# Substitutions in an antibody Fv designed against vitrin

Target, the LCCL domain of human vitrin: TVPQINCDVKAGKIIDPEFIVKCPAGCQDPKYHVYGTDVYASYSSVCGAAVHSGVLDNSGGKILVRKVAGQSGYKGSYSNGVQSLSLPRWRESF

Starting Fv, numbered sequentially along each chain: VH: QVQLVQSGAEVKKPGASVKVSCKAFGYTFTIYGIHWVRQAPGQGLEWVGWILPDIGLTNYAQKFQGRVTMTRDTSISTAYMELSRLRSDDTAVYYCAREFTEKEPKTIWGQGTMVTVSS VL: DIQMTQSPSSVSASVGDRVTIACRASESISNDLNWYQQRPGKAPQLLIYAASRLGSGVPSRFSGSGSGTDFTLTINSLQPEDFATYYCQQDDSWPRTFGGGTKLEIK

Co-folded model of the target and the binder:
Amino acid sequence: TVPQINCDVKAGKIIDPEFIVKCPAGCQDPKYHVYGTDVYASYSSVCGAAVHSGVLDNSGGKILVRKVAGQSGYKGSYSNGVQSLSLPRWRESF
Amino acid sequence: QVQLVQSGAEVKKPGASVKVSCKAFGYTFTIYGIHWVRQAPGQGLEWVGWILPDIGLTNYAQKFQGRVTMTRDTSISTAYMELSRLRSDDTAVYYCAREFTEKEPKTIWGQGTMVTVSS
Amino acid sequence: DIQMTQSPSSVSASVGDRVTIACRASESISNDLNWYQQRPGKAPQLLIYAASRLGSGVPSRFSGSGSGTDFTLTINSLQPEDFATYYCQQDDSWPRTFGGGTKLEIK
Repeated sequence: TVPQINCDVKAGKIIDPEFIVKCPAGCQDPKYHVYGTDVYASYSSVCGAAVHSGVLDNSGGKILVRKVAGQSGYKGSYSNGVQSLSLPRWRESF
Repeated sequence: QVQLVQSGAEVKKPGASVKVSCKAFGYTFTIYGIHWVRQAPGQGLEWVGWILPDIGLTNYAQKFQGRVTMTRDTSISTAYMELSRLRSDDTAVYYCAREFTEKEPKTIWGQGTMVTVSS
Repeated sequence: DIQMTQSPSSVSASVGDRVTIACRASESISNDLNWYQQRPGKAPQLLIYAASRLGSGVPSRFSGSGSGTDFTLTINSLQPEDFATYYCQQDDSWPRTFGGGTKLEIK
């Protein structure tokens, strides 16, 4: 079965480089930090980023996440009801 | 409501250090990054650096690398900027500013802290 | 680091005039360019973000344009409160950098 995570789980806390999880409703809340746009620093909420990118809406659902190389900078934006923030260099993205 | 309140003016001698505080009110301190910007008398704005209060992550302008340290104490919602090995051309007003967002496109600035470096 | 060059360094104009201020980046910053207004003795205030979007509460006589390396701030029909110094600032790359400023003075 697909494991369910809560809104505050960050991509960097999940070891697997590729994984499928189920996100609950309500992950657009600004307390679940998201850094970047389309490509996110792994210090970001998995489910918050899913809503920001438009892969999920605020009711949740299943998502596939693939980790990629870190970037020297991330630009925040307001998208799909989520305000993400900017971040300088981070070692890992998704 | 949302405001940043900075510590008072400082007079320092060359070679000393100064630590300026910036206390946040009216919002969740850990969410937004804090920029530090200075302005020498009659001169333009100069970006000094930035800190993310949540984890203490920083980024500094190259000019200040090795002389500036930005820290925070989340229990009292306060950011700090410390500048060491002061010289007379460090005389400036130092501002802290909360980053703006696309959702709220207004920066929040502290009132500024004058640091004067003279012998 | 991305260097930001503003021109002119100062401009004299009258109430009602149209003024244009230029800002150039040393490399492409797409549309990640902000404009700040600073009145004497005050902290700066955000005027324009993302090259062309108005900050909160900013009058429509202010507009911004440009992308890549060349950007323009335009003030239509100057008002007395517009006599201030204007700074561009890029937030495309880390560290952030400001332009040198343009002082707008009454003629």

The structures and binding outcomes that follow are all computer predictions rather than measurements.

1. What impact does light Asp91→Thr have on binding strength? Prediction: it decreases. In the starting design, this CDR-L3 aspartate forms a salt bridge with target Lys75, whereas the neutral threonine makes no lasting contact. The missing charge pair is a likely cause, although heavy Glu102 also loses its hydrogen bond to the backbone of target Tyr78. The starting design remains the running best.

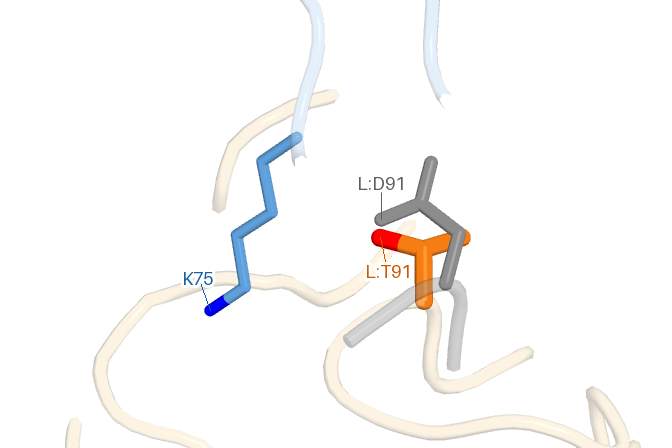
Light Asp91→Thr beside target Lys75, with the old side chain in gray, the new one in orange and the target in blue. Throughout, dashed lines are the polar contacts of just the one model drawn; the text follows the consensus of the predictions, so the two can differ.

2. What would you expect heavy Leu52→Gly to do to binding, if anything? Prediction: probably weaken it greatly. The leucine, in CDR-H2, rests against target Tyr35. The variant cannot be placed reliably on the target, so its contacts are unknown, but removing the side chain plausibly costs a hydrophobic contact and loosens the loop. Leucine stays.

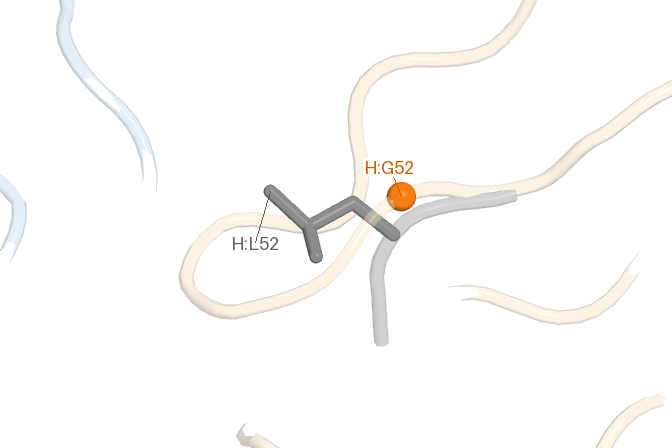
Heavy Leu52→Gly, with the old binder overlaid on the new pose and no target residue near enough to draw.

3. Do heavy Thr107→Val and light Asp92→Asn together make a better or a worse binder? Prediction: neither; it stays comparable. These positions, in CDR-H3 and CDR-L3 respectively, have no persistent contact with the target before or after, which may explain why they tolerate side chains of similar shape. Neither substitution is kept.

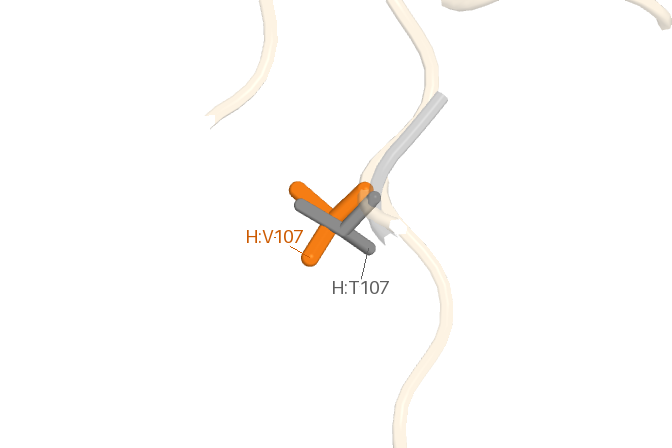
Heavy Thr107→Val, with no target residue close enough to show.

4. Is heavy Ile31→Tyr likely to harm binding? Prediction: no, it is likely neutral. The CDR-H1 isoleucine only grazes target Pro30, His33 and Leu85, while the larger tyrosine settles against target Pro30 and Lys31. However, heavy Tyr32 loses contact with target Leu85, and heavy Asp54 loses its hydrogen bond to target Tyr43. Gains and losses seem to cancel, and the running best is unchanged.

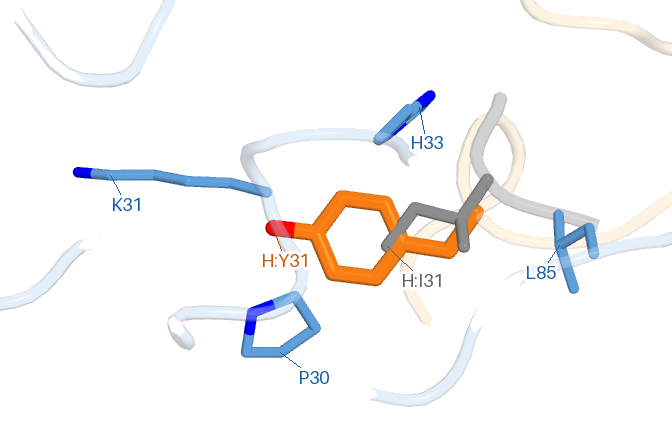
Heavy Ile31→Tyr with target Pro30, Lys31, His33 and Leu85.

5. Does the variant with heavy Ile55→Leu and heavy Glu102→Tyr lose affinity? Prediction: yes, affinity is lost. In CDR-H2, leucine touches target Tyr43 and Trp90 just as isoleucine does. In CDR-H3, tyrosine keeps the main-chain hydrogen bond to target Gln83 and meets target Ser77, but gives up glutamate's hydrogen bond to the backbone of target Tyr78. That loss is a suspect, though this step cannot separate the substitutions. Both are dropped.

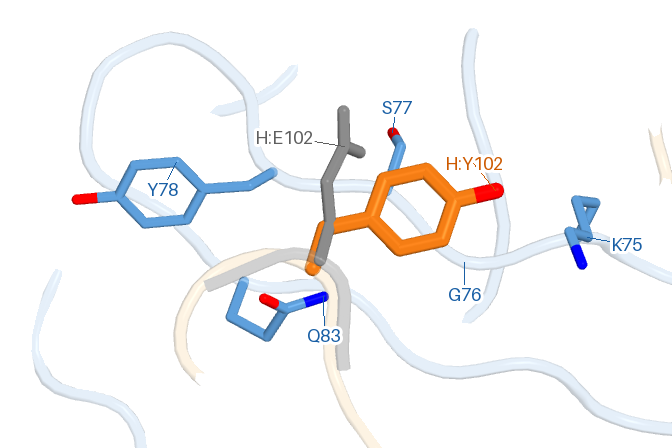
Heavy Glu102→Tyr with target Lys75, Gly76, Ser77, Tyr78 and Gln83.

6. How does heavy Glu102→Gln affect binding strength? Prediction: it is essentially unaffected. Glutamine preserves the hydrogen bonds to target Gln83 and the target Tyr78 backbone, while its packing shifts from Tyr78 to neighboring Ser77. This suggests that reach and hydrogen bonding matter more here than negative charge. The running best retains glutamate.

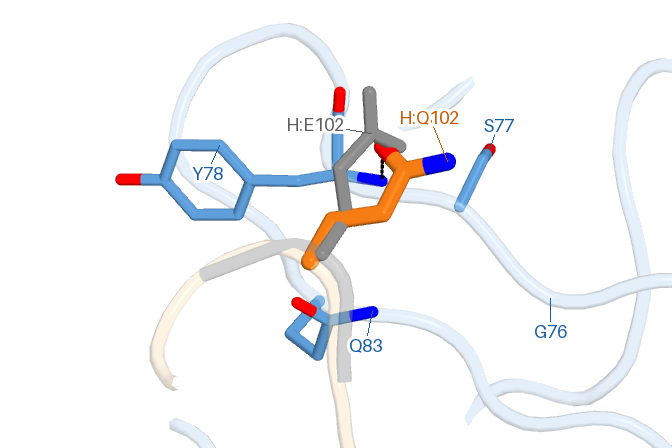
Heavy Glu102→Gln with target Gly76, Ser77, Tyr78 and Gln83.

7. What would you expect from heavy Leu57→Ala combined with heavy Glu102→Tyr? Prediction: probably much weaker binding. Heavy Leu57, in CDR-H2, covers a hydrophobic patch formed by target Leu87, Pro88 and Trp90. Alanine may be too short to do the same, but the modelled complex is too uncertain to read contacts from, and either substitution could contribute. The pair is discarded.

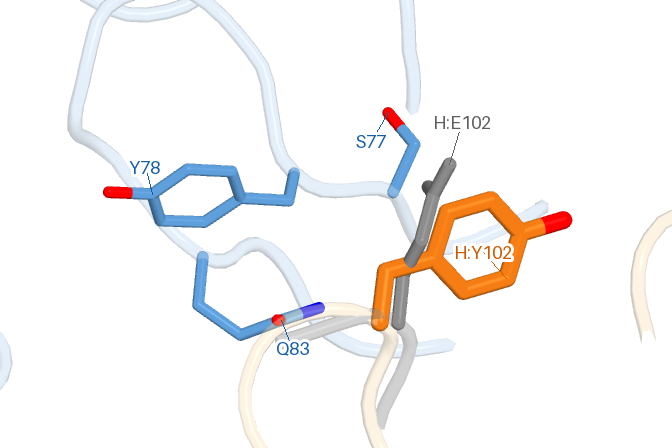
Heavy Glu102→Tyr with target Ser77, Tyr78 and Gln83.

8. Does heavy Leu57→Tyr turn this into a better or a worse binder? Prediction: a better binder. Tyrosine keeps leucine's contacts with target Leu87, Pro88 and Trp90 and adds a hydrogen bond to the backbone of target Arg89. An aromatic ring tipped with a hydroxyl appears well suited to a hydrophobic patch with exposed backbone at its edge. This variant becomes the running best.

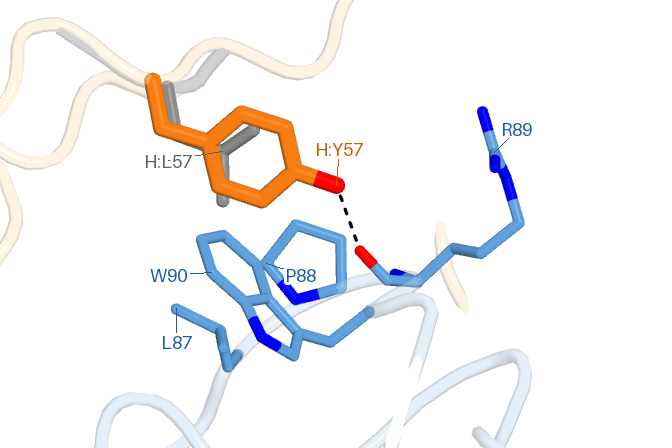
Heavy Leu57→Tyr with target Leu87, Pro88, Arg89 and Trp90.

9. Is heavy Glu102→Tyr on its own likely to harm binding? Prediction: yes, it is likely harmful. Tyrosine again lies against target Ser77 and holds target Gln83 through its main chain, but the packing and backbone hydrogen bond at target Tyr78 are gone. Since glutamine keeps that bond and is tolerated in step 6, its loss is a reasonable explanation. Glutamate stays.

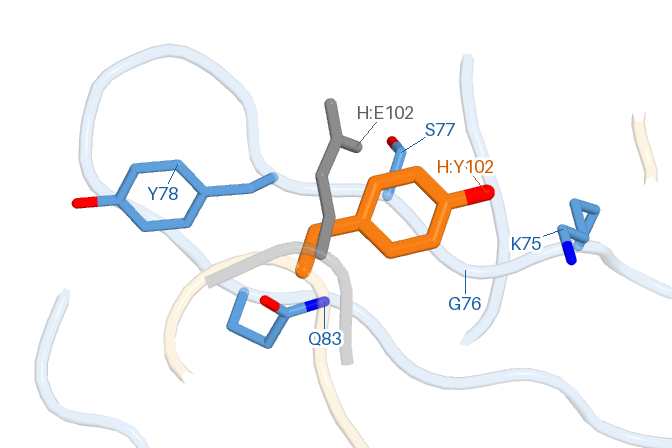
Heavy Glu102→Tyr beside target Lys75 through Tyr78 and Gln83.

10. Does the heavy Thr101→Tyr variant lose affinity for the target? Prediction: yes, affinity falls. Either residue at this CDR-H3 position contacts target Gln83. Elsewhere, light Trp94 loses touch with target Ser86, while heavy Ile31 gains contact with target His33. These shifts do not clearly explain the result; the rigid ring may simply fit the loop less well. The substitution is not kept.

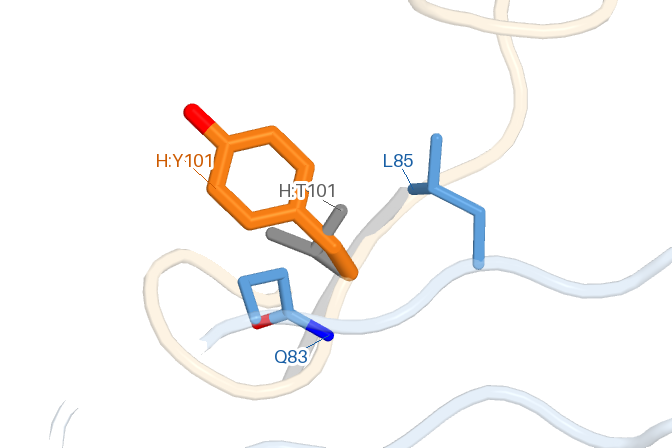
Heavy Thr101→Tyr with target Gln83 and Leu85.

11. What impact do heavy Asp54→Met and light Asp32→Gln have on binding strength? Prediction: it decreases. Heavy Asp54, in CDR-H2, hydrogen bonds to target His33 and Tyr43, whereas methionine merely leans on His33. In CDR-L1, glutamine replaces a salt bridge to target Lys75 with a hydrogen bond and packing. Both substitutions give up polar interactions, so either may be responsible, and both aspartates stay.

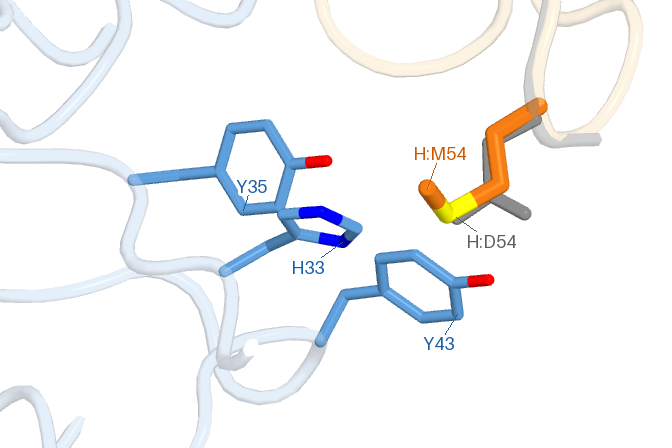
Heavy Asp54→Met with target His33, Tyr35 and Tyr43.

12. What, if anything, would you expect heavy Tyr57→Glu to do to binding? Prediction: probably weaken it sharply. Tyrosine's contacts with target Leu87, Pro88 and Trp90 disappear, along with its bond to the target Arg89 backbone, and glutamate only brushes that arginine. Light Trp94 also loses its hydrogen bond to the target Leu87 backbone. A carboxylate seems a poor cover for this hydrophobic patch, even with a positive charge nearby. Tyrosine is retained.

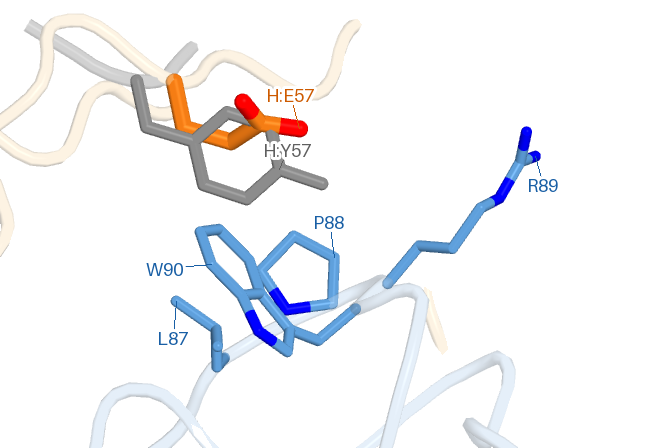
Heavy Tyr57→Glu with target Leu87, Pro88, Arg89 and Trp90.

13. Does heavy Phe100→Leu give a better or a worse binder? Prediction: a better binder. Neither side chain at this CDR-H3 position keeps in contact with the target, so the effect looks indirect. Neighboring heavy Glu99 now touches target Leu85 and hydrogen bonds to the target Ser86 backbone, and heavy Trp50 reaches target Leu87, although heavy Glu102 loses its packing against target Tyr78. The smaller leucine may let the loop settle more favorably. It joins the running best.

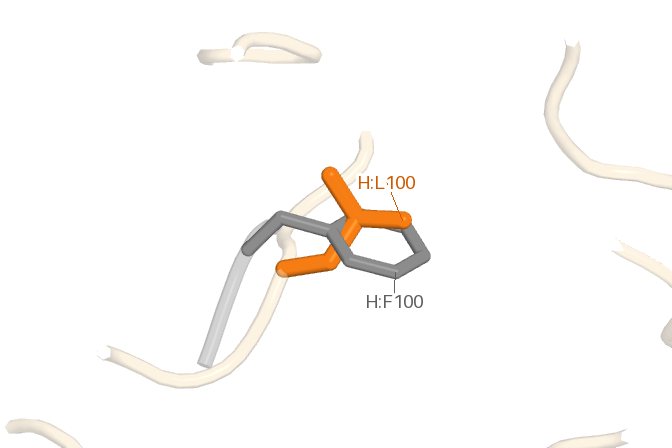
Heavy Phe100→Leu, with no target residue within drawing distance.

14. Are heavy Thr101→Leu and light Arg53→Lys together likely to harm binding? Prediction: no, they are likely neutral. Leucine takes over threonine's contact with target Gln83, and light position 53, in CDR-L2, does not engage the target with either basic side chain. Small packing gains and losses elsewhere appear to balance. The pair is not carried forward.

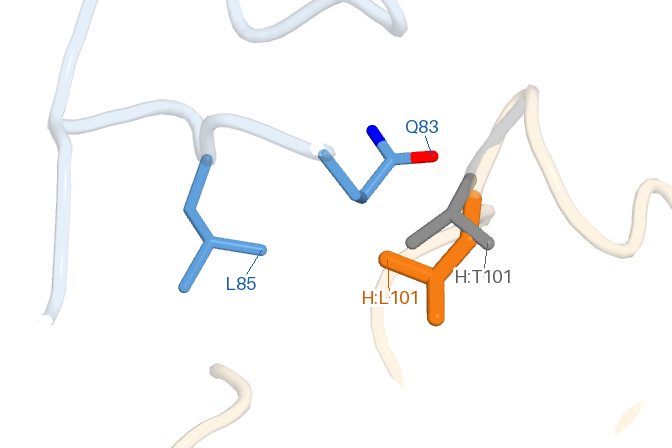
Heavy Thr101→Leu with target Gln83 and Leu85.

15. Does the variant with heavy Glu102→Tyr and light Asp91→Thr lose affinity? Prediction: yes, affinity is lost. Tyrosine spreads over target Gly76, Ser77, Tyr78 and Gln83 but lacks glutamate's bond to the Tyr78 backbone. Threonine gives up the salt bridge to target Lys75, although light Asp92 forms one instead. Each substitution is also unfavorable alone, and the new contacts apparently fail to compensate. The running best stands.

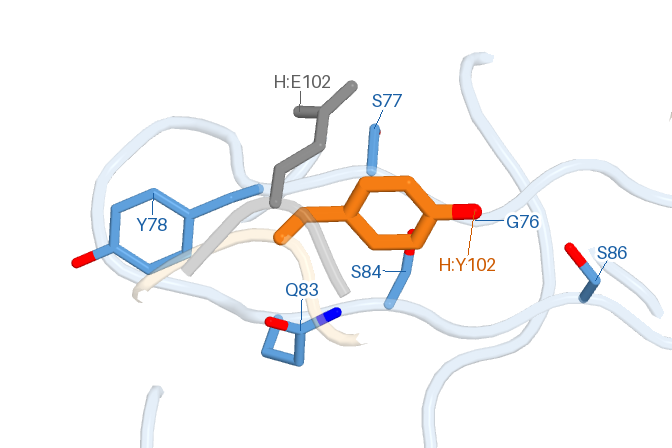
Heavy Glu102→Tyr with target Gly76, Ser77, Tyr78, Gln83, Ser84 and Ser86.

16. How do heavy Tyr57→Leu and heavy Glu102→Tyr together affect binding strength? Prediction: it decreases greatly. Leucine still covers target Leu87, Pro88 and Trp90 but cannot bond to the target Arg89 backbone. Heavy Tyr102 makes broad contact, yet again misses the bond to the target Tyr78 backbone. Steps 8 and 9 suggest that both substitutions contribute to the drop, and neither is kept.

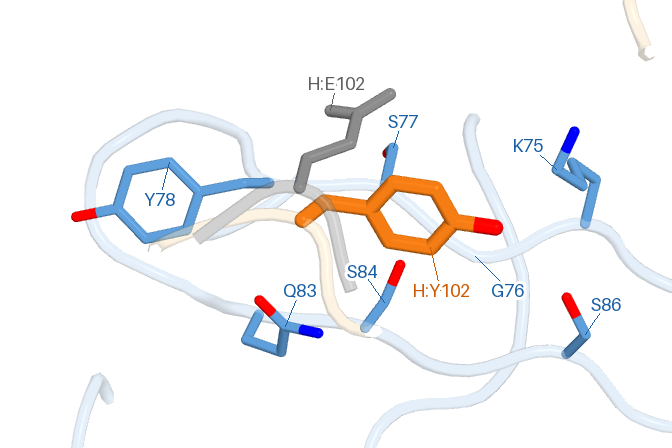
Heavy Glu102→Tyr with target Lys75 through Tyr78, Gln83, Ser84 and Ser86.

17. What would you expect heavy Thr101→Leu with heavy Pro105→Gly to do to binding? Prediction: probably strengthen it slightly. Leucine maintains the contact with target Gln83, and heavy position 105, also in CDR-H3, makes no lasting contact either way. Light Asp32 and Asp91 add packing against target Lys75, while heavy Lys103 loses some against target Gln83. Glycine may relax the loop, but it is never tested alone, so the small gain belongs to the pair. Both are carried forward.

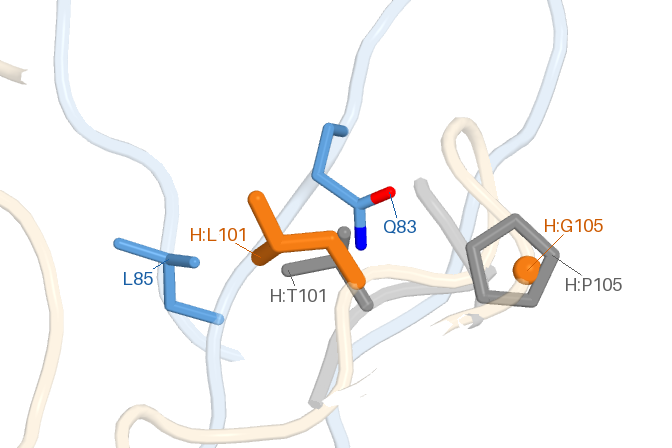
Heavy Thr101→Leu and heavy Pro105→Gly with target Gln83 and Leu85.

The overall best design carries heavy Leu57→Tyr, Phe100→Leu, Thr101→Leu and Pro105→Gly, with the light chain unchanged. Its interface is modelled with confidence, and it is predicted to bind far better than the starting design.

Final Fv: VH: QVQLVQSGAEVKKPGASVKVSCKAFGYTFTIYGIHWVRQAPGQGLEWVGWILPDIGYTNYAQKFQGRVTMTRDTSISTAYMELSRLRSDDTAVYYCARELLEKEGKTIWGQGTMVTVSS VL: DIQMTQSPSSVSASVGDRVTIACRASESISNDLNWYQQRPGKAPQLLIYAASRLGSGVPSRFSGSGSGTDFTLTINSLQPEDFATYYCQQDDSWPRTFGGGTKLEIK

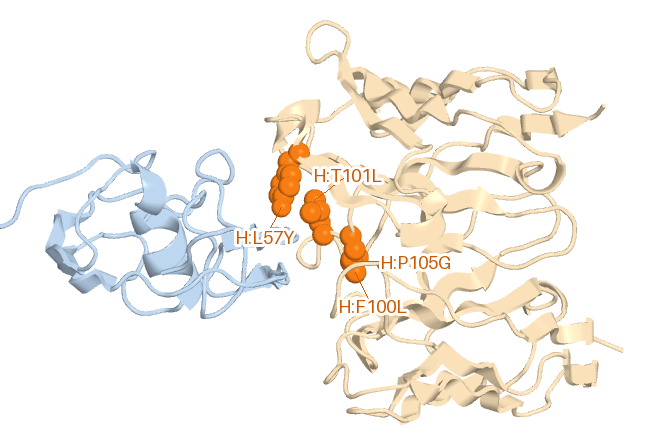
The whole final complex, with the target in pale blue, the binder in pale orange and the side chains that differ from the start as orange spheres.

Against this target, the predictions favor covering Leu87, Pro88 and Trp90 with large hydrophobic side chains. Tyrosine is the best residue tried at heavy 57, probably because it also bonds to the target backbone, and heavy Trp50, heavy Ile55 and light Trp94 share the patch. Heavy Leu52 adds a hydrophobic partner for target Tyr35.

Around that core, the predictions favor retaining the polar contacts: light Asp32 and Asp91 at target Lys75, heavy Asp54 at target Tyr43, and glutamate or glutamine at heavy 102 for the target Tyr78 backbone. Elsewhere in CDR-H3, they prefer leucine to phenylalanine at heavy 100, and slightly favor leucine at heavy 101 paired with glycine at heavy 105.

They argue against glycine at heavy 52, glutamate at heavy 57, threonine at light 91 and tyrosine at heavy 101 or 102. At heavy 102 especially, broader contact appears to be a poor trade for a well-placed hydrogen bond.